Target, an ASCH domain-containing protein from Desulfobotulus: MNEDRTIILDRFLKSIDTLYNNIRFWLSPYGLSILQEEIEIAEEASGTYKANKFIIQDDKNETIASIIPVGAWVIAANGRVDLIGKLDKVIIVNLEKDGLLQSPSVKAGDYQDTATKQFYKGIKQAGWYWIEDKRRGKAHLLDKELFFELLSEVSDYEF

Starting design, a 93-residue minibinder: SKEKTKKFVEEFFKIIKEEQEKYDDNDENNAYILFLKAVFNIFYEAIEEIKKEGKLSYEEAKEYLKSKKKRIQDLNGLEIPDKLWELFIKFLQ

Modelled complex:
Amino acid sequence: MNEDRTIILDRFLKSIDTLYNNIRFWLSPYGLSILQEEIEIAEEASGTYKANKFIIQDDKNETIASIIPVGAWVIAANGRVDLIGKLDKVIIVNLEKDGLLQSPSVKAGDYQDTATKQFYKGIKQAGWYWIEDKRRGKAHLLDKELFFELLSEVSDYEF
Amino acid sequence: SKEKTKKFVEEFFKIIKEEQEKYDDNDENNAYILFLKAVFNIFYEAIEEIKKEGKLSYEEAKEYLKSKKKRIQDLNGLEIPDKLWELFIKFLQ
Repeated sequence: MNEDRTIILDRFLKSIDTLYNNIRFWLSPYGLSILQEEIEIAEEASGTYKANKFIIQDDKNETIASIIPVGAWVIAANGRVDLIGKLDKVIIVNLEKDGLLQSPSVKAGDYQDTATKQFYKGIKQAGWYWIEDKRRGKAHLLDKELFFELLSEVSDYEF
Repeated sequence: SKEKTKKFVEEFFKIIKEEQEKYDDNDENNAYILFLKAVFNIFYEAIEEIKKEGKLSYEEAKEYLKSKKKRIQDLNGLEIPDKLWELFIKFLQ
């Protein structure tokens, strides 16, 4: 694995740690159990690597929802995790300020398009974002309020 | 060849134009069009590498590209149009 790929993977894993710390803090007043379990992820760019899924349980040790890392090499994002509950799944991606990541400019043979590209518009800060509409590139910063709305959406748990 | 690559690019932009015409303003379709352009680059590079190395049969290369298509679609939650997939397979030979 070359040095650039190592940097990308390390950045993704560190951003997951940040996400989990924030969610743990947001959940702390509610008396819920939190588990982290190691999983193995395989991506063509990196081979296999280890990451933790984050499991939220009620007071009876029943799973309310889980956050599962999906991959670091996602088009237009610095990585993806899914929030998965009994009722639904939502996609959460890591974005940089302005949402700009390198190419999707087209290059083939002598043809070259070098225009700067932006998948997600209106991204004012780096962070984790819920993807509302993948085709239109609509994404919303994942804060405490949005997290609890999404948690209710994907699960049948009442807070 | 240069001529084959030129035709491949021309056919791709035809598909892009058709996709753009399905929707009004660029804001409603920008991310999807950019997704398709990223997909084009990924598959162009993959096919060129397969041809350069010469290690895969046509069927092995097709299965590799099919697996890559599925993974990209799964990771991004967006589908690659059948016309674009057919174009990639045609370019592979």

The site on the target combines a largely nonpolar stretch (Ile75, Pro104, Val106, Ala108, Tyr111, Phe119) with acidic Glu43 and Glu44 and basic Arg80, Lys134 and Arg135. The binder's first two helices cover the nonpolar stretch, and its third runs past the glutamates. Every structure and binding effect here is computed, not measured. Each trial alters the baseline, the best design so far, and swaps always refer to binder residues.

Trial 1 is Asn30Ser/Leu75Lys, and the design is predicted to bind better. In helix 3, Leu75 rests against target Val70, with a backbone hydrogen bond to Arg80. Lysine keeps that bond, lays its chain along target Val74, forms a salt bridge with Glu43 and donates a hydrogen bond to the Trp73 backbone. Position 30, in helix 2, only trades a glancing contact with target Lys121 for one with Arg135. The lysine is the likelier contributor, though this trial cannot separate the two. Both swaps enter the baseline.

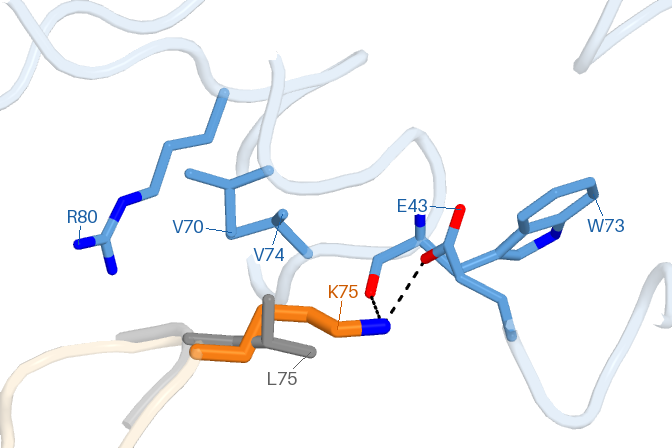
Leu75Lys among target Glu43, Val70, Trp73, Val74 and Arg80, with the old side chain in gray, the new one in orange and the target's residues in blue. The close-ups each come from a single predicted structure, whose polar contacts are dashed; the discussion ignores those that don't recur across predictions.

Trial 2, Phe91Tyr, gives higher predicted affinity. This helix 4 position makes no lasting contact with the target, with or without the added hydroxyl. Elsewhere, binder Tyr64 settles against target Glu44, but the contacts do not explain how the swap helps. Tyr91 is carried forward.

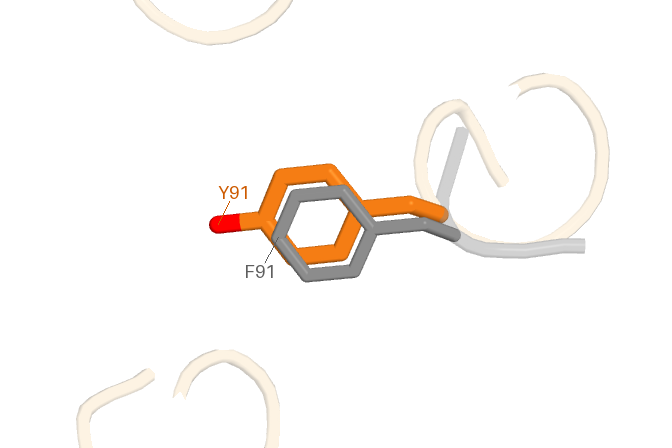
Phe91Tyr, with no target residue near enough to be drawn.

In trial 3, Glu21Lys/Asn26Asp/Gly77Ala, computed binding goes up. Positions 21 and 26, in helices 1 and 2, stay clear of the target. Ala77, in the loop after helix 3, now grazes target Arg80 and Ile91, and neighboring binder Asn76 gains a backbone hydrogen bond to target Lys134. Alanine is less flexible than glycine and may steady this loop, but no swap is tested alone. All three join the baseline.

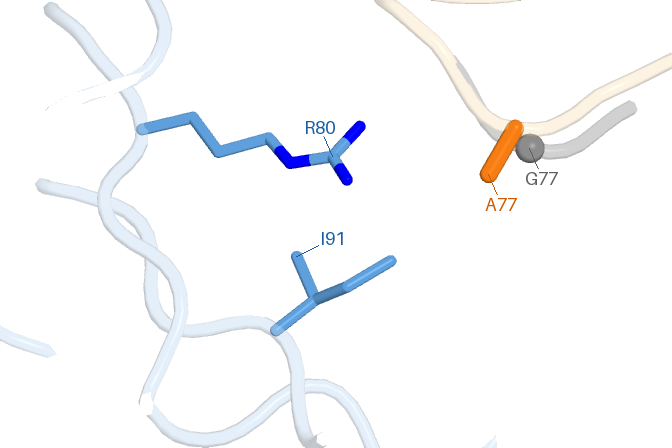
Gly77Ala beside target Arg80 and Ile91.

Trial 4 combines Tyr32Lys/Tyr64Phe/Leu78Ile and is predicted to bind far worse. Lys32, in helix 2, keeps the tyrosine's backbone hydrogen bond to target Arg135, but puts a positive charge beside that arginine where an aromatic ring had been. Phe64, in helix 3, lacks the hydroxyl that bonded to target Glu44. In the loop, Ile78 loses the leucine's contact with target Lys134, and a hydrogen bond from binder Asn76 to that lysine also goes. Any of these could contribute, and the baseline stands.

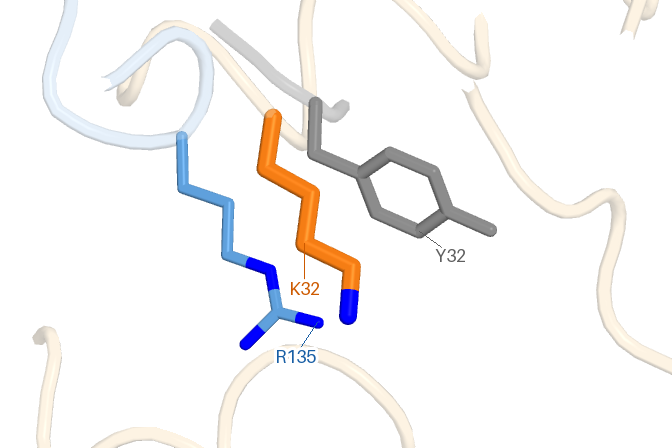
Tyr32Lys next to target Arg135.

Trial 5, Thr5Val/Ile16Leu, is predicted to be neutral. Both positions are in helix 1. Valine sits against target Ala108 just as the similarly shaped threonine does, and position 16 has no stable target contact either way. Binder Phe12 makes firmer contact with target Val106, to no evident benefit. Neither swap is kept.

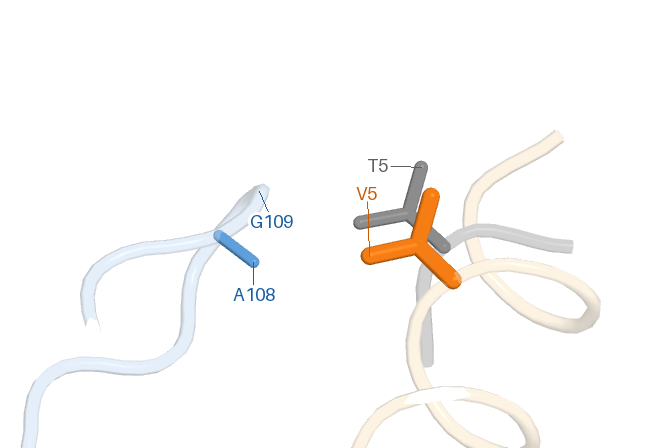
Thr5Val near target Ala108 and Gly109.

Trial 6 takes Thr5Val alone, and predicted affinity is again about the same. The contact with target Ala108 persists, and binder Phe12 again closes on target Val106. The threonine hydroxyl therefore seems dispensable, and Ile16Leu was probably not masking a gain. Thr5 stays.

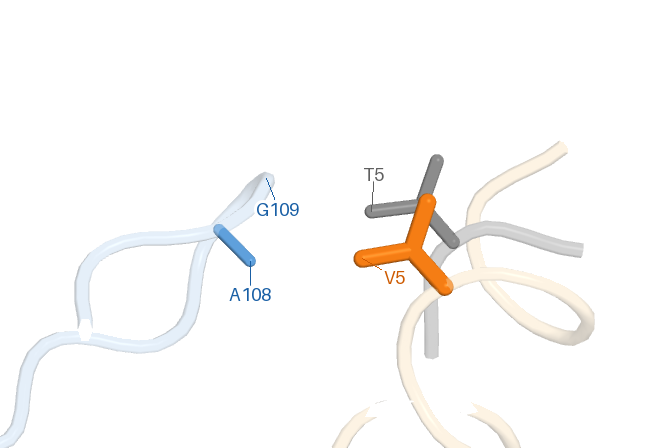
Thr5Val as a single swap, with target Ala108 and Gly109.

With Leu34Val in trial 7, computed binding goes down sharply. Leu34, in helix 2, lies against target Phe119 and Lys117. The shorter valine still meets Phe119 but exchanges Lys117 for Ser103. Binder Phe35 also loses target Phe119, and binder Asn76 loses a hydrogen bond to target Lys134. New contacts elsewhere, including a salt bridge from binder Lys2 to target Asp110, do not compensate. Leucine's reach and shape probably seat this part of the helix, and valine is also a poorer helix former. Leu34 is retained.

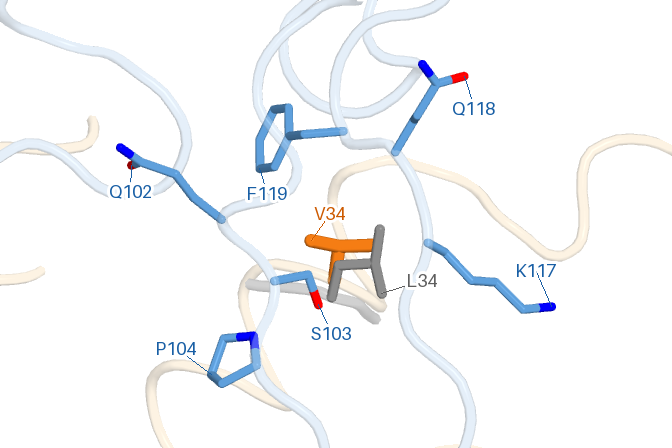
Leu34Val among target Gln102, Ser103, Pro104, Lys117, Gln118 and Phe119.

Trial 8, Asn29Arg/Leu34Ala/Tyr64Phe, is predicted to be strongly deleterious. Ala34 still touches target Phe119 but no longer reaches Lys117, and Phe64 again forfeits the hydrogen bond to target Glu44. Arg29, in helix 2, loses the asparagine's faint contact with target Arg135. The result fits the cost of shortening Leu34 in trial 7, although the other swaps may add to it. All three are dropped.

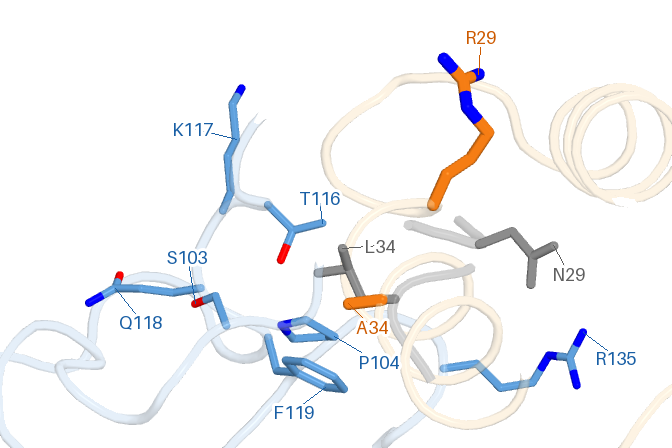
Leu34Ala and Asn29Arg, with target residues including Pro104, Lys117, Phe119 and Arg135.

For trial 9, Lys75Gln, predicted affinity is lower. Glutamine keeps the backbone bond to target Arg80 and can hydrogen-bond to Glu43, but the salt bridge, the bond to the Trp73 backbone and the contact with Val74 all disappear. A neutral amide appears to be an incomplete substitute for a long, positive side chain here, which supports a role for the lysine in trial 1. The baseline keeps Lys75.

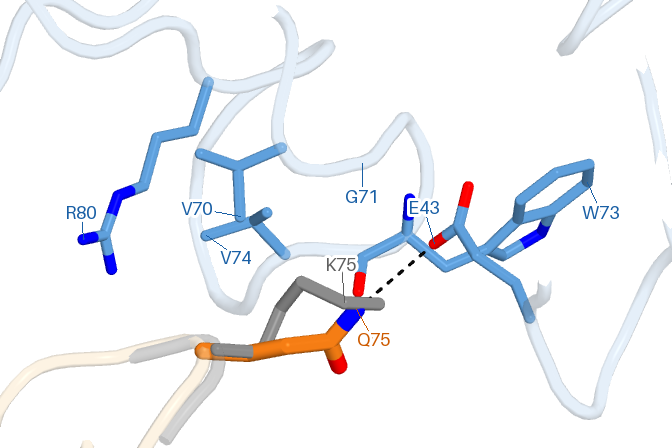
Lys75Gln with target Glu43, Val70, Gly71, Trp73, Val74 and Arg80.

In trial 10, Ala38Pro/Lys75Leu, the predicted effect is negative. Leucine nestles against target Val70 and Val74 but offers nothing polar to Glu43 or the Trp73 backbone. Pro38 preserves the alanine's contact with target Ile75, yet proline has no backbone NH and may strain the middle of helix 2. Either swap could account for the decline, and neither is adopted.

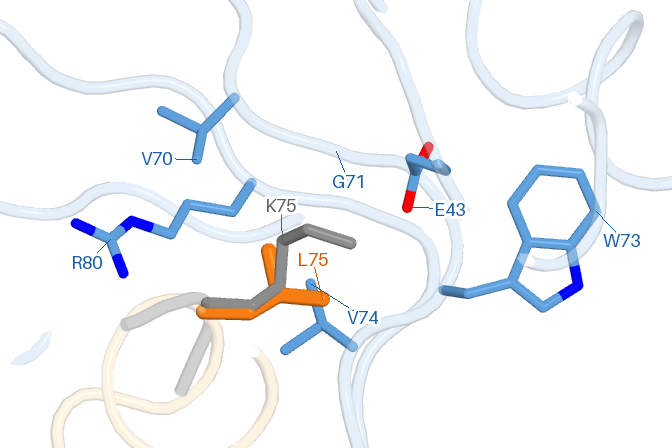
Lys75Leu facing target Glu43, Val70, Gly71, Trp73, Val74 and Arg80.

Trial 11 introduces Phe35Gln/Phe40Met and is predicted to bind worse. Phe35, in helix 2, spans target Ile75 and Phe119. Glutamine keeps Phe119 but leaves Ile75, meeting Lys134 and bonding to its backbone. Meanwhile binder Asn76 loses a hydrogen bond to that lysine, and binder Leu78 loses touch with it. Met40, further along the helix, covers target Val106 as the phenylalanine does. The larger disturbance is around position 35, though the blame cannot be assigned. The baseline is unchanged.

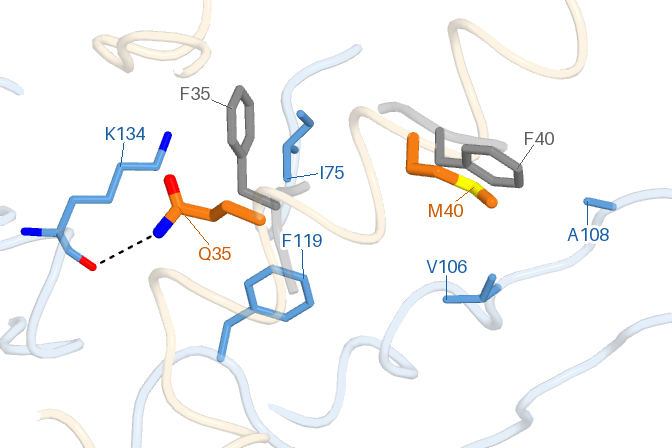
Phe35Gln and Phe40Met with target Ile75, Val106, Ala108, Phe119 and Lys134.

Trial 12, Phe12His/Leu34Phe/Asn76Tyr, is predicted to bind far worse. The binder can no longer be placed reliably on the target, so its new contacts are unknown. In the baseline, Phe12 only brushes target Val106, Leu34 fits against target Lys117 and Phe119, and Asn76, at the end of helix 3, hydrogen-bonds to target Lys134 and the Ile75 backbone. Bulky rings at 34 and 76 could crowd these close fits, but that is conjecture. The swaps are discarded.

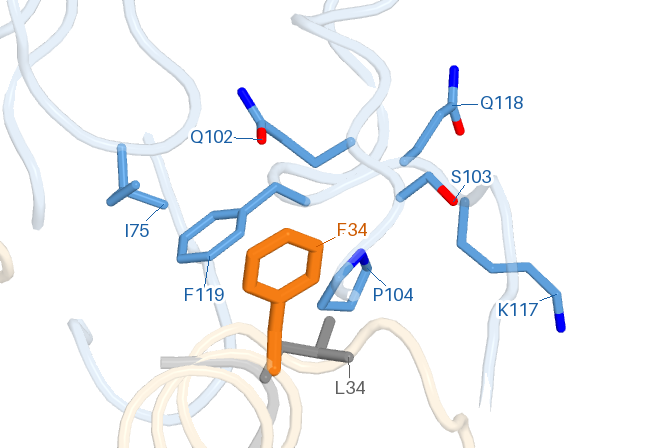
Leu34Phe with target residues including Ile75, Pro104, Lys117 and Phe119.

Trial 13 makes Lys37Phe/Ala38Ile in helix 2, and predicted affinity is much lower. Phe37 gives up a salt bridge with target Asp113 and lies against Pro104, Val106, Thr116 and Phe119, while Ile38 still meets target Ile75. The whole binder shifts. Helix 1 gains contacts with target Phe119, but binder Tyr23 loses its hydrogen bond to target Arg135, and binder Ala31 leaves target Phe119 and Arg136. The added bulk probably displaces the helix, at a cost the new nonpolar contacts cannot repay. Neither swap is carried forward.

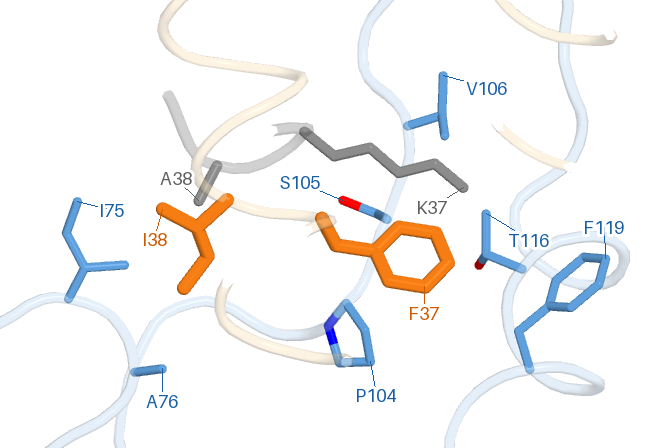
Lys37Phe and Ala38Ile with target residues including Ile75, Pro104, Val106, Thr116 and Phe119.

In trial 14, Tyr44Trp, computed binding is essentially unchanged. Both rings rest on target Ala108 from helix 2, and the larger indole finds no further partner. This position seems to have room for a bigger aromatic without rewarding it. Tyr44 remains.

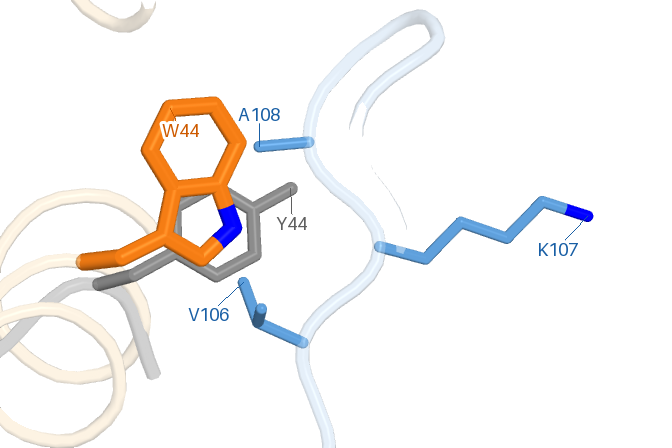
Tyr44Trp beside target Val106, Lys107 and Ala108.

Trial 15, Glu19Gln/Lys75Arg, has a neutral predicted effect. Arginine preserves the salt bridge with target Glu43, the contact with Val74 and the backbone bond to Arg80. It loses the bond to the Trp73 backbone but adds contacts with Val70 and Gly71. Gln19, in helix 1, gives up only a marginal contact with target Arg135. Set beside glutamine and leucine, this suggests that position 75 needs a positive charge on a long chain, and that either basic residue serves. The baseline stays as it is.

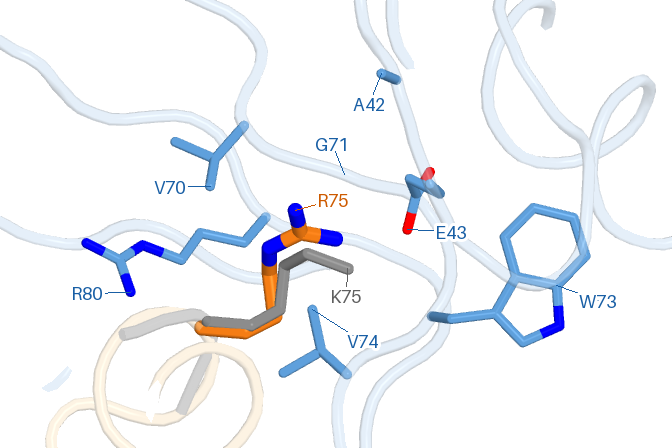
Lys75Arg with target residues including Glu43, Val70, Gly71, Trp73, Val74 and Arg80.

Phe35Leu, trial 16, is predicted to be deleterious. Leucine keeps both target Ile75 and Phe119 and also touches Lys134. As with glutamine in trial 11, however, binder Asn76 loses a hydrogen bond to that lysine and binder Leu78 loses contact with it. Binder Tyr23 also loses its bond to target Arg135. Nonpolar character alone is apparently not enough, and the flat ring may fill this space without disturbing its neighbors. Phe35 is kept.

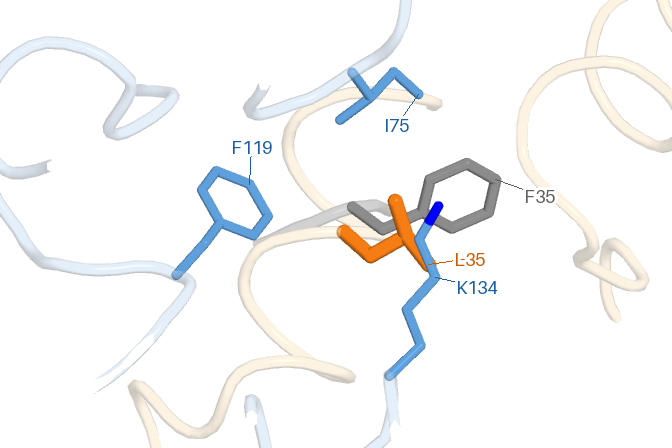
Phe35Leu among target Ile75, Phe119 and Lys134.

In trial 17, Glu19Lys/Asp26Glu/Leu78Tyr, computed binding goes down steeply. Tyr78 leaves the leucine's partner, target Lys134, for Ile131 and Gly137. Lys19 only skims target Arg135, as the glutamate does, and Glu26 comes just within reach of target Lys121. The binder moves, and as in trial 13 its Tyr23 loses the hydrogen bond to target Arg135 while its Ala31 leaves target Phe119 and Arg136. The larger ring at 78 may drive the shift, though it is not tested alone. The swaps are set aside.

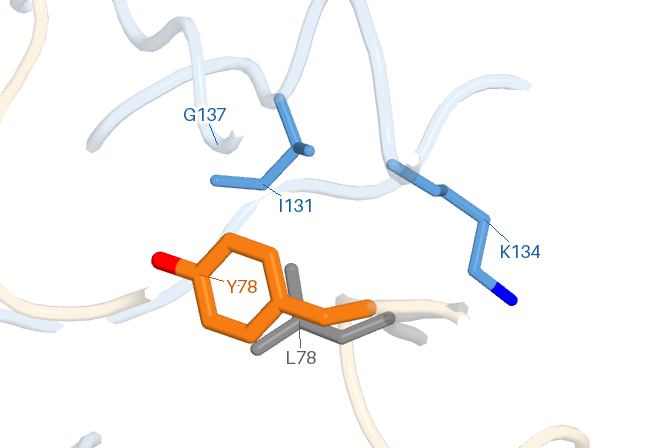
Leu78Tyr with target Ile131, Lys134 and Gly137, the old binder laid onto the new pose.

Trial 18, Asn41Ala, is predicted to bind worse. From helix 2, the asparagine hydrogen-bonds to the backbone of target Ser105 and touches Val106. Alanine keeps Val106 but cannot make the bond. Binder positions 38, 41 and 42 now meet target Pro104, while binder Ala31 and Phe35 lose target Phe119, and Ala31 also leaves target Arg136. The amide likely holds the helix in register with this target loop. Asn41 stays.

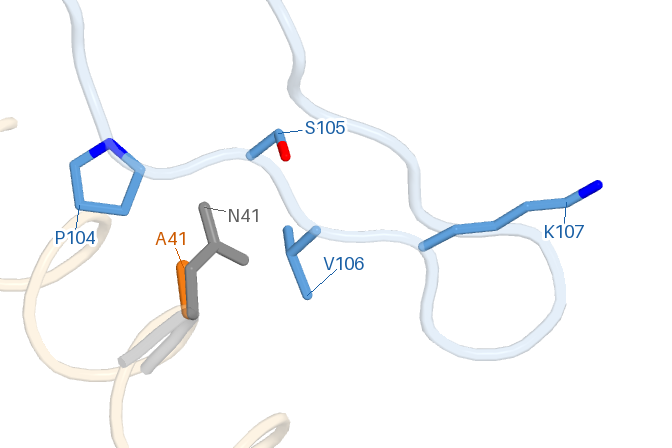
Asn41Ala beside target Pro104, Ser105, Val106 and Lys107.

The best design overall is the baseline from trial 3, carrying Glu21Lys/Asn26Asp/Asn30Ser/Leu75Lys/Gly77Ala/Phe91Tyr. It is predicted to bind far better than the start, with a confidently modelled interface.

Final design: SKEKTKKFVEEFFKIIKEEQKKYDDDDENSAYILFLKAVFNIFYEAIEEIKKEGKLSYEEAKEYLKSKKKRIQDKNALEIPDKLWELFIKYLQ

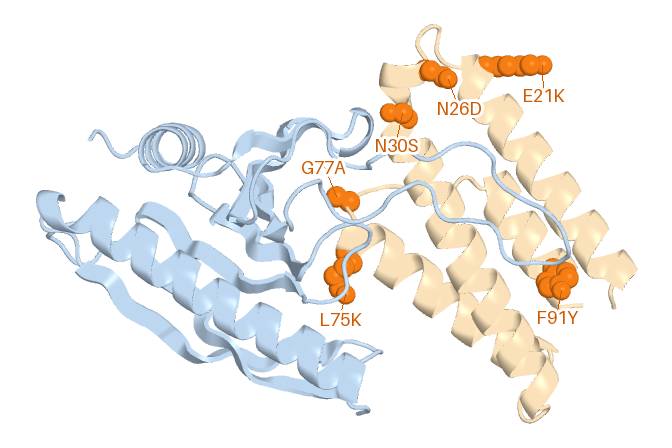
The whole final complex, with the target in pale blue, the binder in pale orange and the side chains that differ from the start as orange spheres.

For this target, the predictions favor a closely fitted helix 2, with leucine at binder position 34 against target Lys117 and Phe119, phenylalanine at 35 across target Ile75 and Phe119, and asparagine at 41 bonding to the target Ser105 backbone. In helix 3 they favor a long, positive side chain at 75, lysine or probably arginine, paired with target Glu43. On the weaker evidence of combined swaps, they also favor keeping binder Tyr32 beside target Arg135, Lys37 near target Asp113, a small residue at 38, Tyr64 bonded to target Glu44, and Asn76 and Leu78 against target Lys134.

There is latitude where the binder meets target Ala108, with threonine or valine at 5 and tyrosine or tryptophan at 44. Tyr91 is favored for reasons the contacts do not reveal. The predictions argue against shrinking 34 or 35, removing the amide at 41 or neutralizing 75. More tentatively, they argue against proline in helix 2, lysine at 32, and extra bulk at 34, 37, 38, 76 or 78, where larger side chains accompany a shifted or uncertain pose.